This site on an SRPBCC domain-containing protein from Bacillota poses a mixed chemical problem. Aromatic rings lie among acidic side chains and polar loops, so a binder must cover greasy surface without stranding polar groups away from water.

Target sequence: MYKDINLNIHYSSPEEIWHKINEVYKSMPYWAGNDNEVKWIGKDVDLWASVEPSGIQIAGIMPDYIWNEWYSSLRHKLTESLGYEIGEPEEGYAFKYWG

Starting nanobody (VHH): QVQLVESGGGLVQAGASLRLSCAASGSISSGGDNFFGWYRQAPGKQRELVAAISYGSGRTNYADSVKGRFTISRDRAKNMVYLQMNSLKPEDTAVYYCNFARLYGFRWTQSWGQGTQVTVSS

Predicted structure:
């Protein structure tokens, strides 16, 4: 199943926020990235992350059952690490850092 | 090291249009994420981001106060970034700054232009 979501994390966020995001990314199941690439690879799993003006993008392929748990865990870890509620802006999650 | 020079500001009446230009010089690395943004600052107010564009993808985002009126665009061949401002209001009066930001890994850097004044009379 294709996934394509954005999170309420703006590219202008302070550098310390980016360090925290990187640590959360590395802690997620299927982590297969490195210093230059954010990706999660496993059986039927091929996700990547990028940064867009509308927020962090996470996109790729993951079965819905695995996604539901994986994405919930990602949001929880980011929320705890960054200190504000993380989710999709289209669902009403406000950016803390904007500009 | 990206250097930015804005132009196109001026005095216009409410309802008019104005196009700002930002000329970028220096090296823009192909690696990482590169963003241009237009910020504005009115007297006594904090600087605010009004429009941003990813230099690579061309995807954009806007502040709510300018959506539907302002359009950011880029010309990668000329290293130019533009802000088309339509239906201008007195509230749009500010110094407008071009900004370049680069995110590579977890390092974030930025450069600013000197600004161009936009004044919208009622």
């Amino acid at each position: 199943m294709y996934k394509d979501i954005n999170l309420n994390i703006h590219y202008s966020s302070p550098e310390e926020i980016w360090h925290k995001i990187n640590e959360v990314y590395k802690s997620m199941p299927y982590w297969a990235g490195n210093d230059n690439e954010v990706k999660w690879i496993g059986k039927d799993v091929d996700l990547w992350a990028s940064v867009e003006p509308s927020g962090i993008q996470i996109a790729g392929i993951m079965p819905d059952y695995i996604w539901n748990e994986w994405y919930s865990s990602l949001r929880h870890k980011l929320t705890e690490s960054l200190g504000y509620e993380i989710g999709e802006p289209e669902e009403g999650y406000a950016f803390k850092y904007w500009g | 090291q990206v250097q930015l020079v804005e132009s196109g500001g001026g005095l216009v009446q409410a309802g008019a249009s104005l196009r700002l230009s930002c000329a970028a010089s220096g090296s823009i690395s192909s690696g990482g994420d590169n963003f241009f943004g237009w910020y504005r600052q009115a007297p006594g107010k904090q600087r605010e981001l009004v429009a941003a564009i990813s230099y690579g993808s061309g995807r954009t985002n806007y502040a709510d106060s300018v959506k539907g009126r302002f359009t950011i665009s880029r010309d990668r061949a000329k290293n130019m970034v533009y802000l088309q401002m339509n239906s201008l209001k007195p509230e749009d009066t500010a110094v407008y700054y071009c900004n370049f930001a680069r995110l590579y890994g977890f390092r974030w850097t930025q450069s600013w232009g000197q600004g161009t004044q936009v004044t919208v009379s009622s």

The structures here are predicted, and every binding outcome is computed from them rather than measured. Numbering runs sequentially along each chain, not by an antibody scheme. Each round mutates the working design, the best nanobody so far, whose three variable loops are called CDR1, CDR2 and CDR3.

## Round 1: L103D, Y104F, R107L

In CDR3, L103 rests against target W18, while Y104 and R107 graze target N36 and E15, respectively. Together, the mutations are predicted to diminish binding greatly, leaving no reliable docking arrangement. Burying aspartate's charge beside tryptophan is a plausible cost, though no single mutation can be blamed.

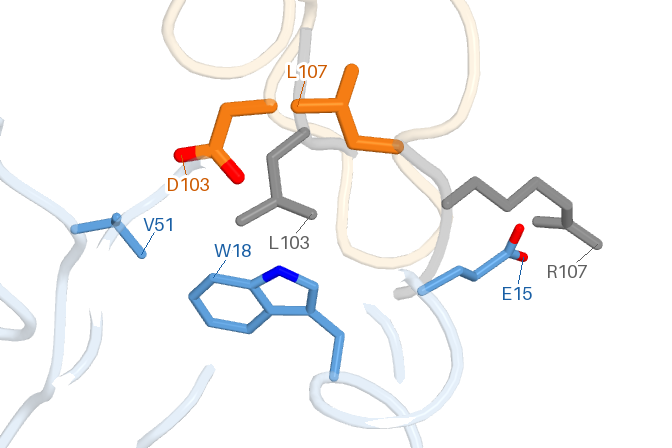
L103D and R107L overlaid on the earlier pose near target E15, W18 and V51, with old side chains gray, new ones orange and target residues blue. In every panel, a dashed line is a polar contact in that particular model; the text follows the consensus of the predictions, so the two can differ.

## Round 2: G32A, S54N, F106G

G32 in CDR1 has no lasting partner, S54 in CDR2 meets target P53, and F106 in CDR3 lies against target W18 and N22. This combination is predicted to diminish binding sharply. The nanobody cannot be placed with confidence, so contacts cannot reveal which mutation is responsible.

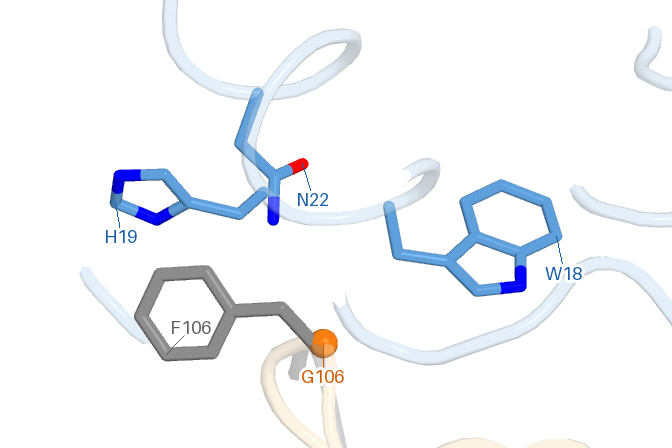
F106G beside target W18, H19 and N22.

## Round 3: F35Y

F35 in CDR1 nestles among target Y11, V51, E52 and P53. Tyrosine adds a hydroxyl to its ring. That addition is predicted to diminish binding severely, and no convincing complex emerges. The space probably has no room for a longer, more polar side chain.

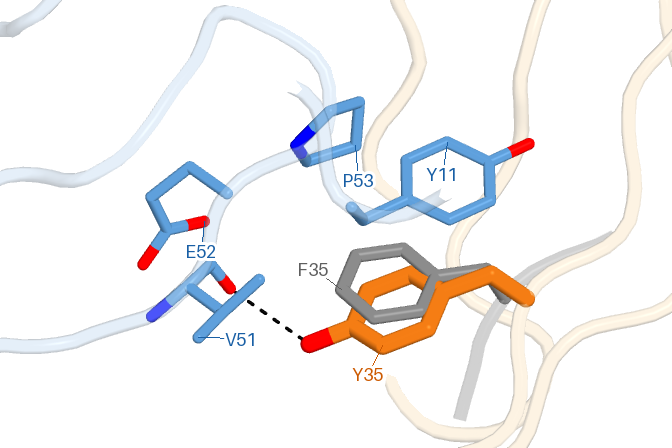
F35Y among target Y11, V51, E52 and P53.

## Round 4: F35P

Proline now replaces the same ring between target Y11 and the V51 to P53 stretch. It too is predicted to diminish binding greatly, with the docking unresolved. Proline removes a backbone NH and restricts the chain, which may distort the base of CDR1.

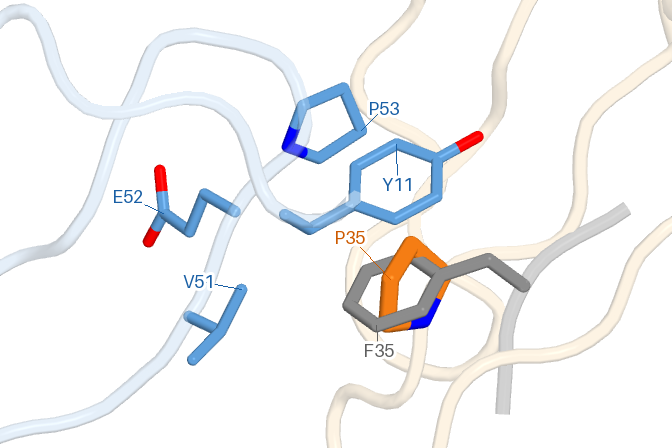
F35P with target Y11, V51, E52 and P53.

## Round 5: S57E

S57 in CDR2 hydrogen-bonds to target E52. Glutamate here is predicted to diminish binding steeply. No trustworthy arrangement remains to inspect, but the likely problem is that a hydrogen-bond donor gives way to a negative charge facing another negative charge.

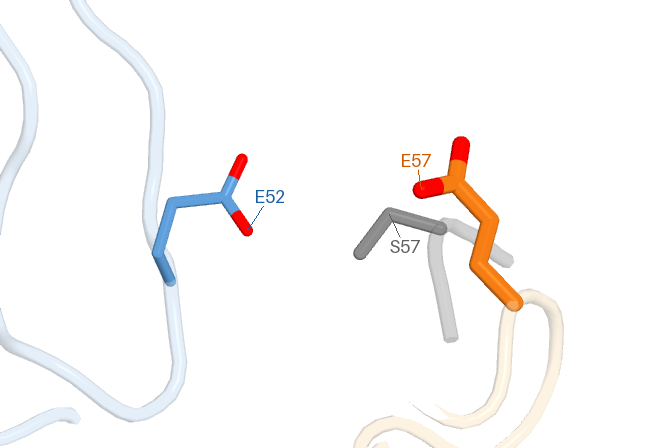
S57E next to target E52.

## Round 6: L103Y

L103, the CDR3 leucine against target W18, becomes a larger aromatic residue. The mutation is predicted to diminish binding greatly, and the nanobody's placement becomes uncertain. Aromatic rings can pack well together, but this spot may not accommodate tyrosine's length and rigid shape.

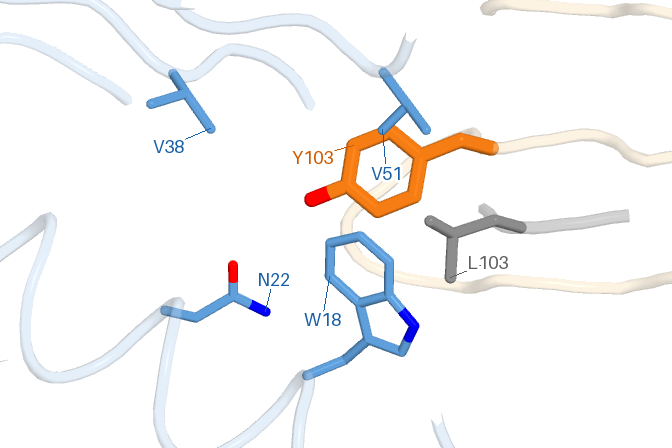
L103Y near target W18, N22, V38 and V51.

## Round 7: S54P

S54 sits against target P53. Putting proline in this CDR2 position is predicted to diminish binding drastically, with no dependable model of the complex. Its constrained backbone may bend the loop that presents binder S57 to target E52. The starting sequence is still the working design.

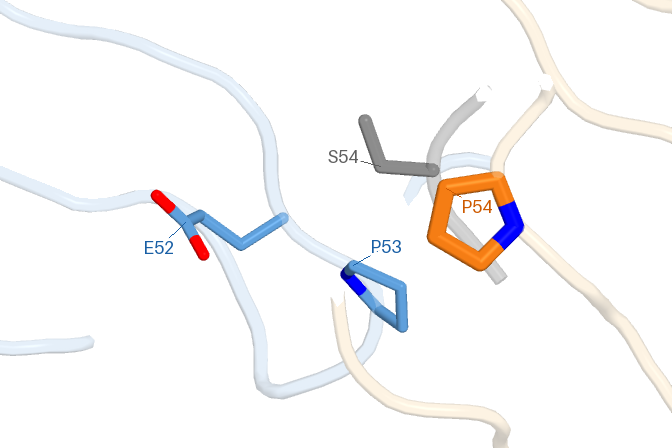
S54P beside target E52 and P53.

## Round 8: W108K

W108 in CDR3 hydrogen-bonds to the backbone of target Y11 and touches target S12. Lysine is predicted to boost binding, and W108K enters the working design.

K108 hydrogen-bonds to the backbone of target S12 and S13 and lies along target E15. Its flexible chain probably delivers the amine to backbone carbonyls, with the nearby acid providing a favorable setting. Elsewhere, binder N61 and Y104 gain hydrogen bonds to target H10 and N36, respectively, and binder L103 replaces A101 against target Y11.

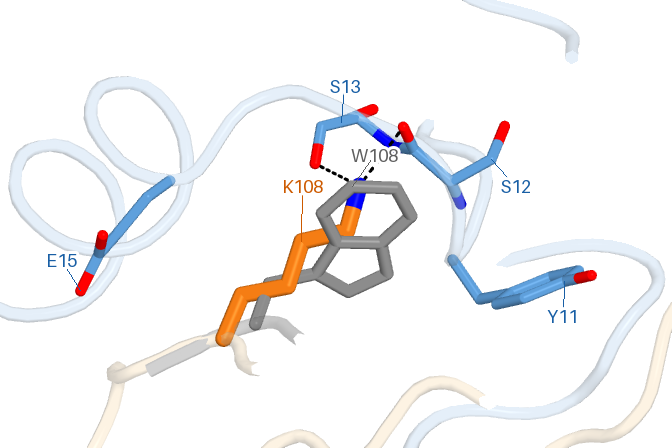
W108K with target Y11, S12, S13 and E15.

## Round 9: L103V

Binder L103 now reaches target Y11, W18 and V51. Shortening it to valine is predicted to diminish binding. V103 keeps only W18 of those partners, suggesting that reach matters as well as hydrophobicity, although contacts also shift elsewhere.

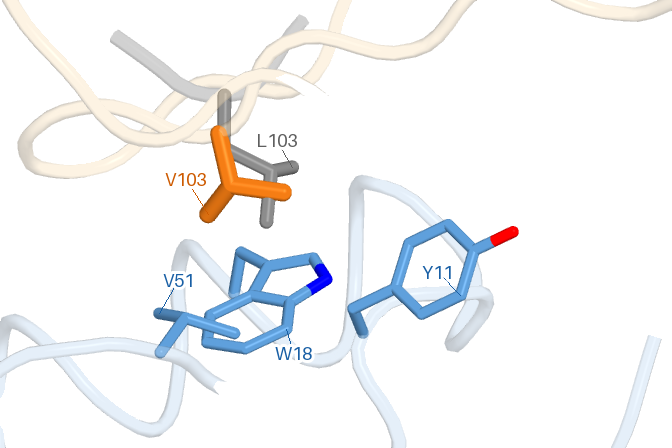
L103V among target Y11, W18 and V51.

## Round 10: N61P

N61 in CDR2 hydrogen-bonds to target H10 and W98 and leans on target P53. Proline is predicted to diminish binding heavily, and no settled docking is found. It lacks asparagine's polar amide and may also disrupt the local backbone.

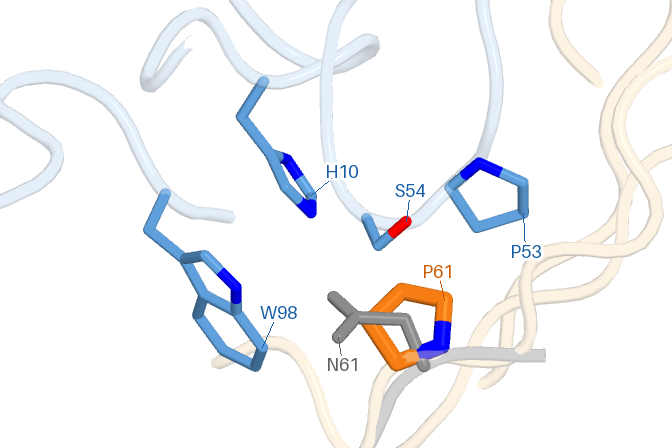
N61P overlaid on the earlier pose, with target H10, P53, S54 and W98.

## Round 11: I53F, S57Y, G105L

In CDR2, I53 brushes target P53 and S57 bonds to target E52, while G105 in CDR3 skims target D35. Enlarging all three is predicted to diminish binding greatly. Crowding could be the cause, but without a credible complex or separate mutations, the effects cannot be untangled.

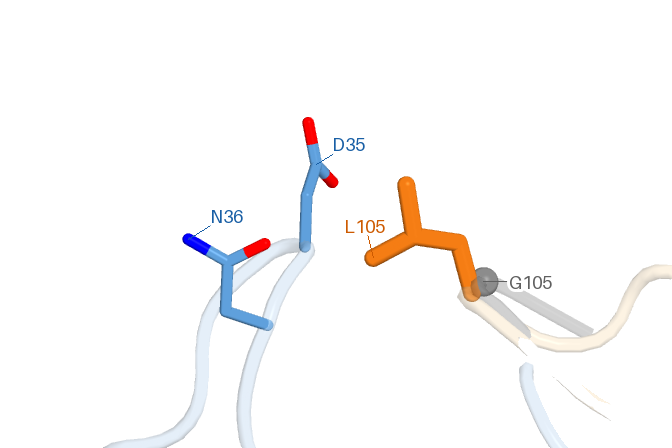
G105L near target D35 and N36.

## Round 12: L103G

Glycine removes the binder side chain spanning target Y11, W18 and V51. This is predicted to diminish binding sharply, leaving the interface undefined. Taken with valine and tyrosine, the result suggests that leucine has about the size and shape this hydrophobic patch needs.

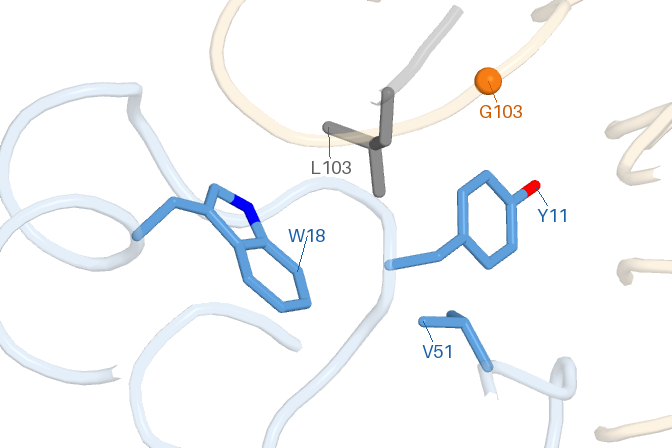
L103G with target Y11, W18 and V51.

## Round 13: F106Q

In the working design, F106 covers target W18, N22, Y25 and V38. Exchanging its ring for glutamine is predicted to diminish binding. Q106 retains only N22, so it appears to give up packing without earning a hydrogen bond in return.

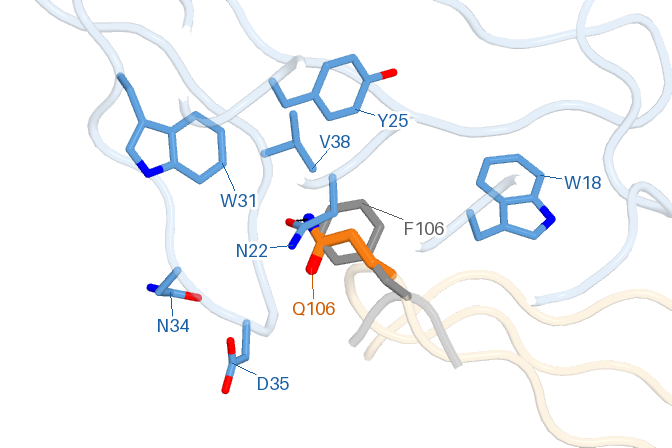
F106Q amid target residues including W18, N22, Y25 and V38.

## Round 14: F106G

The same ring, against target W18, N22, Y25 and V38, is now removed altogether. The mutation is predicted to boost binding greatly, and F106G joins W108K in the working design.

G106 forms a backbone-to-backbone hydrogen bond with target H19. Glycine's small size and flexibility probably let CDR3 approach this helix as phenylalanine and glutamine cannot. Among other shifts, binder D33 gains a hydrogen bond to the backbone of target V51, while binder N61 loses its bond to target W98. Round 2 also included F106G, so its companion mutations or the absence of K108 may explain that different result.

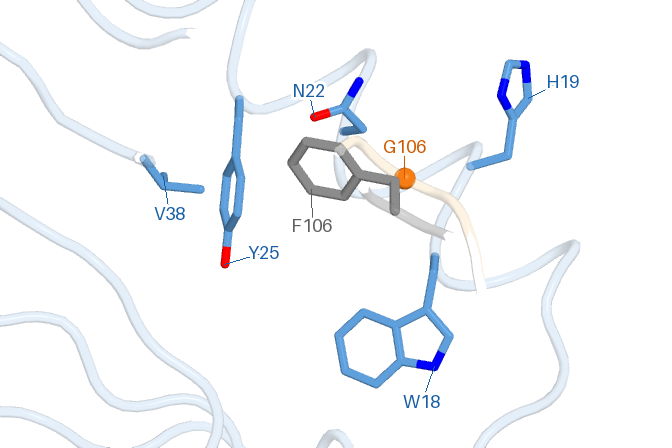
F106G with target W18, H19, N22, Y25 and V38.

## Round 15: G31P, G32K, N61I

Both CDR1 glycines lightly touch target N36, while binder N61 bonds to target H10 and contacts target P53, S54 and W98. The trio is predicted to diminish binding severely.

I61 lies against target H10, Y11, P53 and S54 but makes no hydrogen bond. P31 has no stable partner, and K32 only grazes target A49 and S50. Binder D33 loses its hold on target V51, as does binder L49 on target Y11. A stiffer CDR1, the lost amide or both could be responsible.

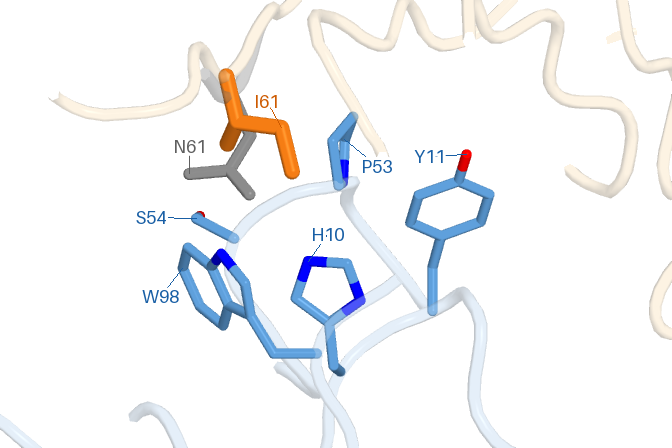
N61I among target H10, Y11, P53, S54 and W98.

## Round 16: S54N

Binder S54, resting on target P53, becomes the longer asparagine. Predicted binding stays about the same, and the mutation is not kept. N54 hydrogen-bonds to the backbone of target V51, but binder K108 loses a backbone hydrogen bond to target E15, and several packing contacts change. Gains and losses plausibly cancel.

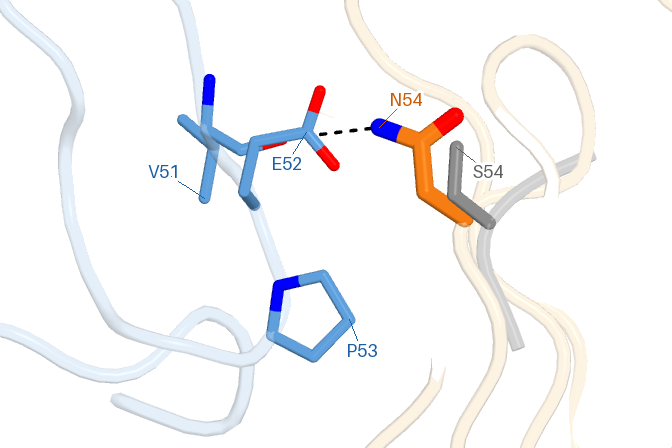
S54N beside target V51, E52 and P53.

## Round 17: F35I, S54N, A101V

Binder F35 contacts target Y11, V51, E52 and P53, binder S54 meets target P53, and A101 in CDR3 scarcely reaches target Y11. Together, these mutations are predicted to boost binding, and all three are kept.

I35 retains only target Y11, which V101 now also presses against. N54 hydrogen-bonds to both target E52 and the backbone of target V51. Binder G32 gains a backbone bond with target N36, although binder N61 loses its bond to target H10 and binder D33 sits near the like-charged target E52. The smaller I35 may make room for N54 while V101 fills space beside Y11, but individual contributions are not isolated.

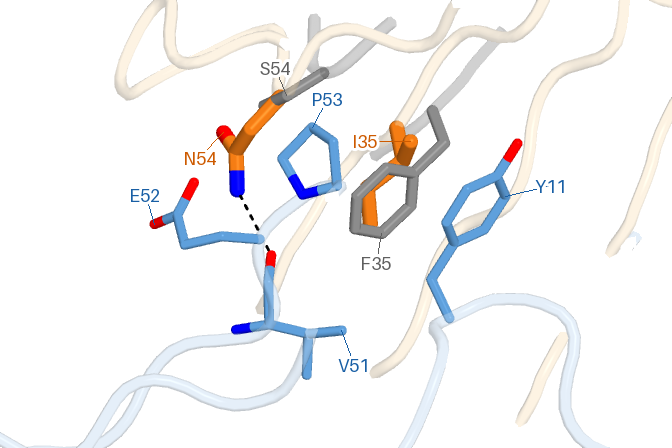
F35I and S54N with target Y11, V51, E52 and P53.

## What this target wants

The best design carries F35I, S54N, A101V, F106G and W108K. Together they are predicted to boost binding greatly over the start, with a confidently modelled interface.

Final sequence: QVQLVESGGGLVQAGASLRLSCAASGSISSGGDNIFGWYRQAPGKQRELVAAINYGSGRTNYADSVKGRFTISRDRAKNMVYLQMNSLKPEDTAVYYCNFVRLYGGRKTQSWGQGTQVTVSS

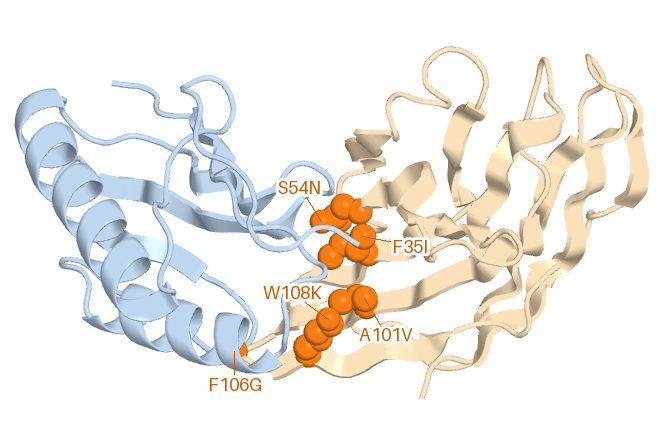
The whole final complex, with the target pale blue, the binder pale orange and side chains that differ from the start as orange spheres.

The predictions favor a closely fitted hydrophobic center. Binder I35 and V101 pack around target Y11, supported by A52 and the framework residues Y39 and L49, while leucine at binder position 103 spans target Y11, W18 and V51.

Around that center, they favor hydrogen bonds, many to the target's backbone. Neutral donors at binder positions 54 and 57 serve target E52, glycine at 106 meets the backbone of target H19, and lysine at 108 reaches the backbone of target S12 and S13. Binder N61 stays against target P53 and W98, and binder R107 forms a salt bridge with target D35.

On the binder, the predictions argue against proline at 35, 54 or 61, tyrosine at 35 or 103, a shorter side chain at 103, glutamate at 57 and glutamine at 106. They also favor judging each mutation in context, since both F106G and S54N fare differently in different company.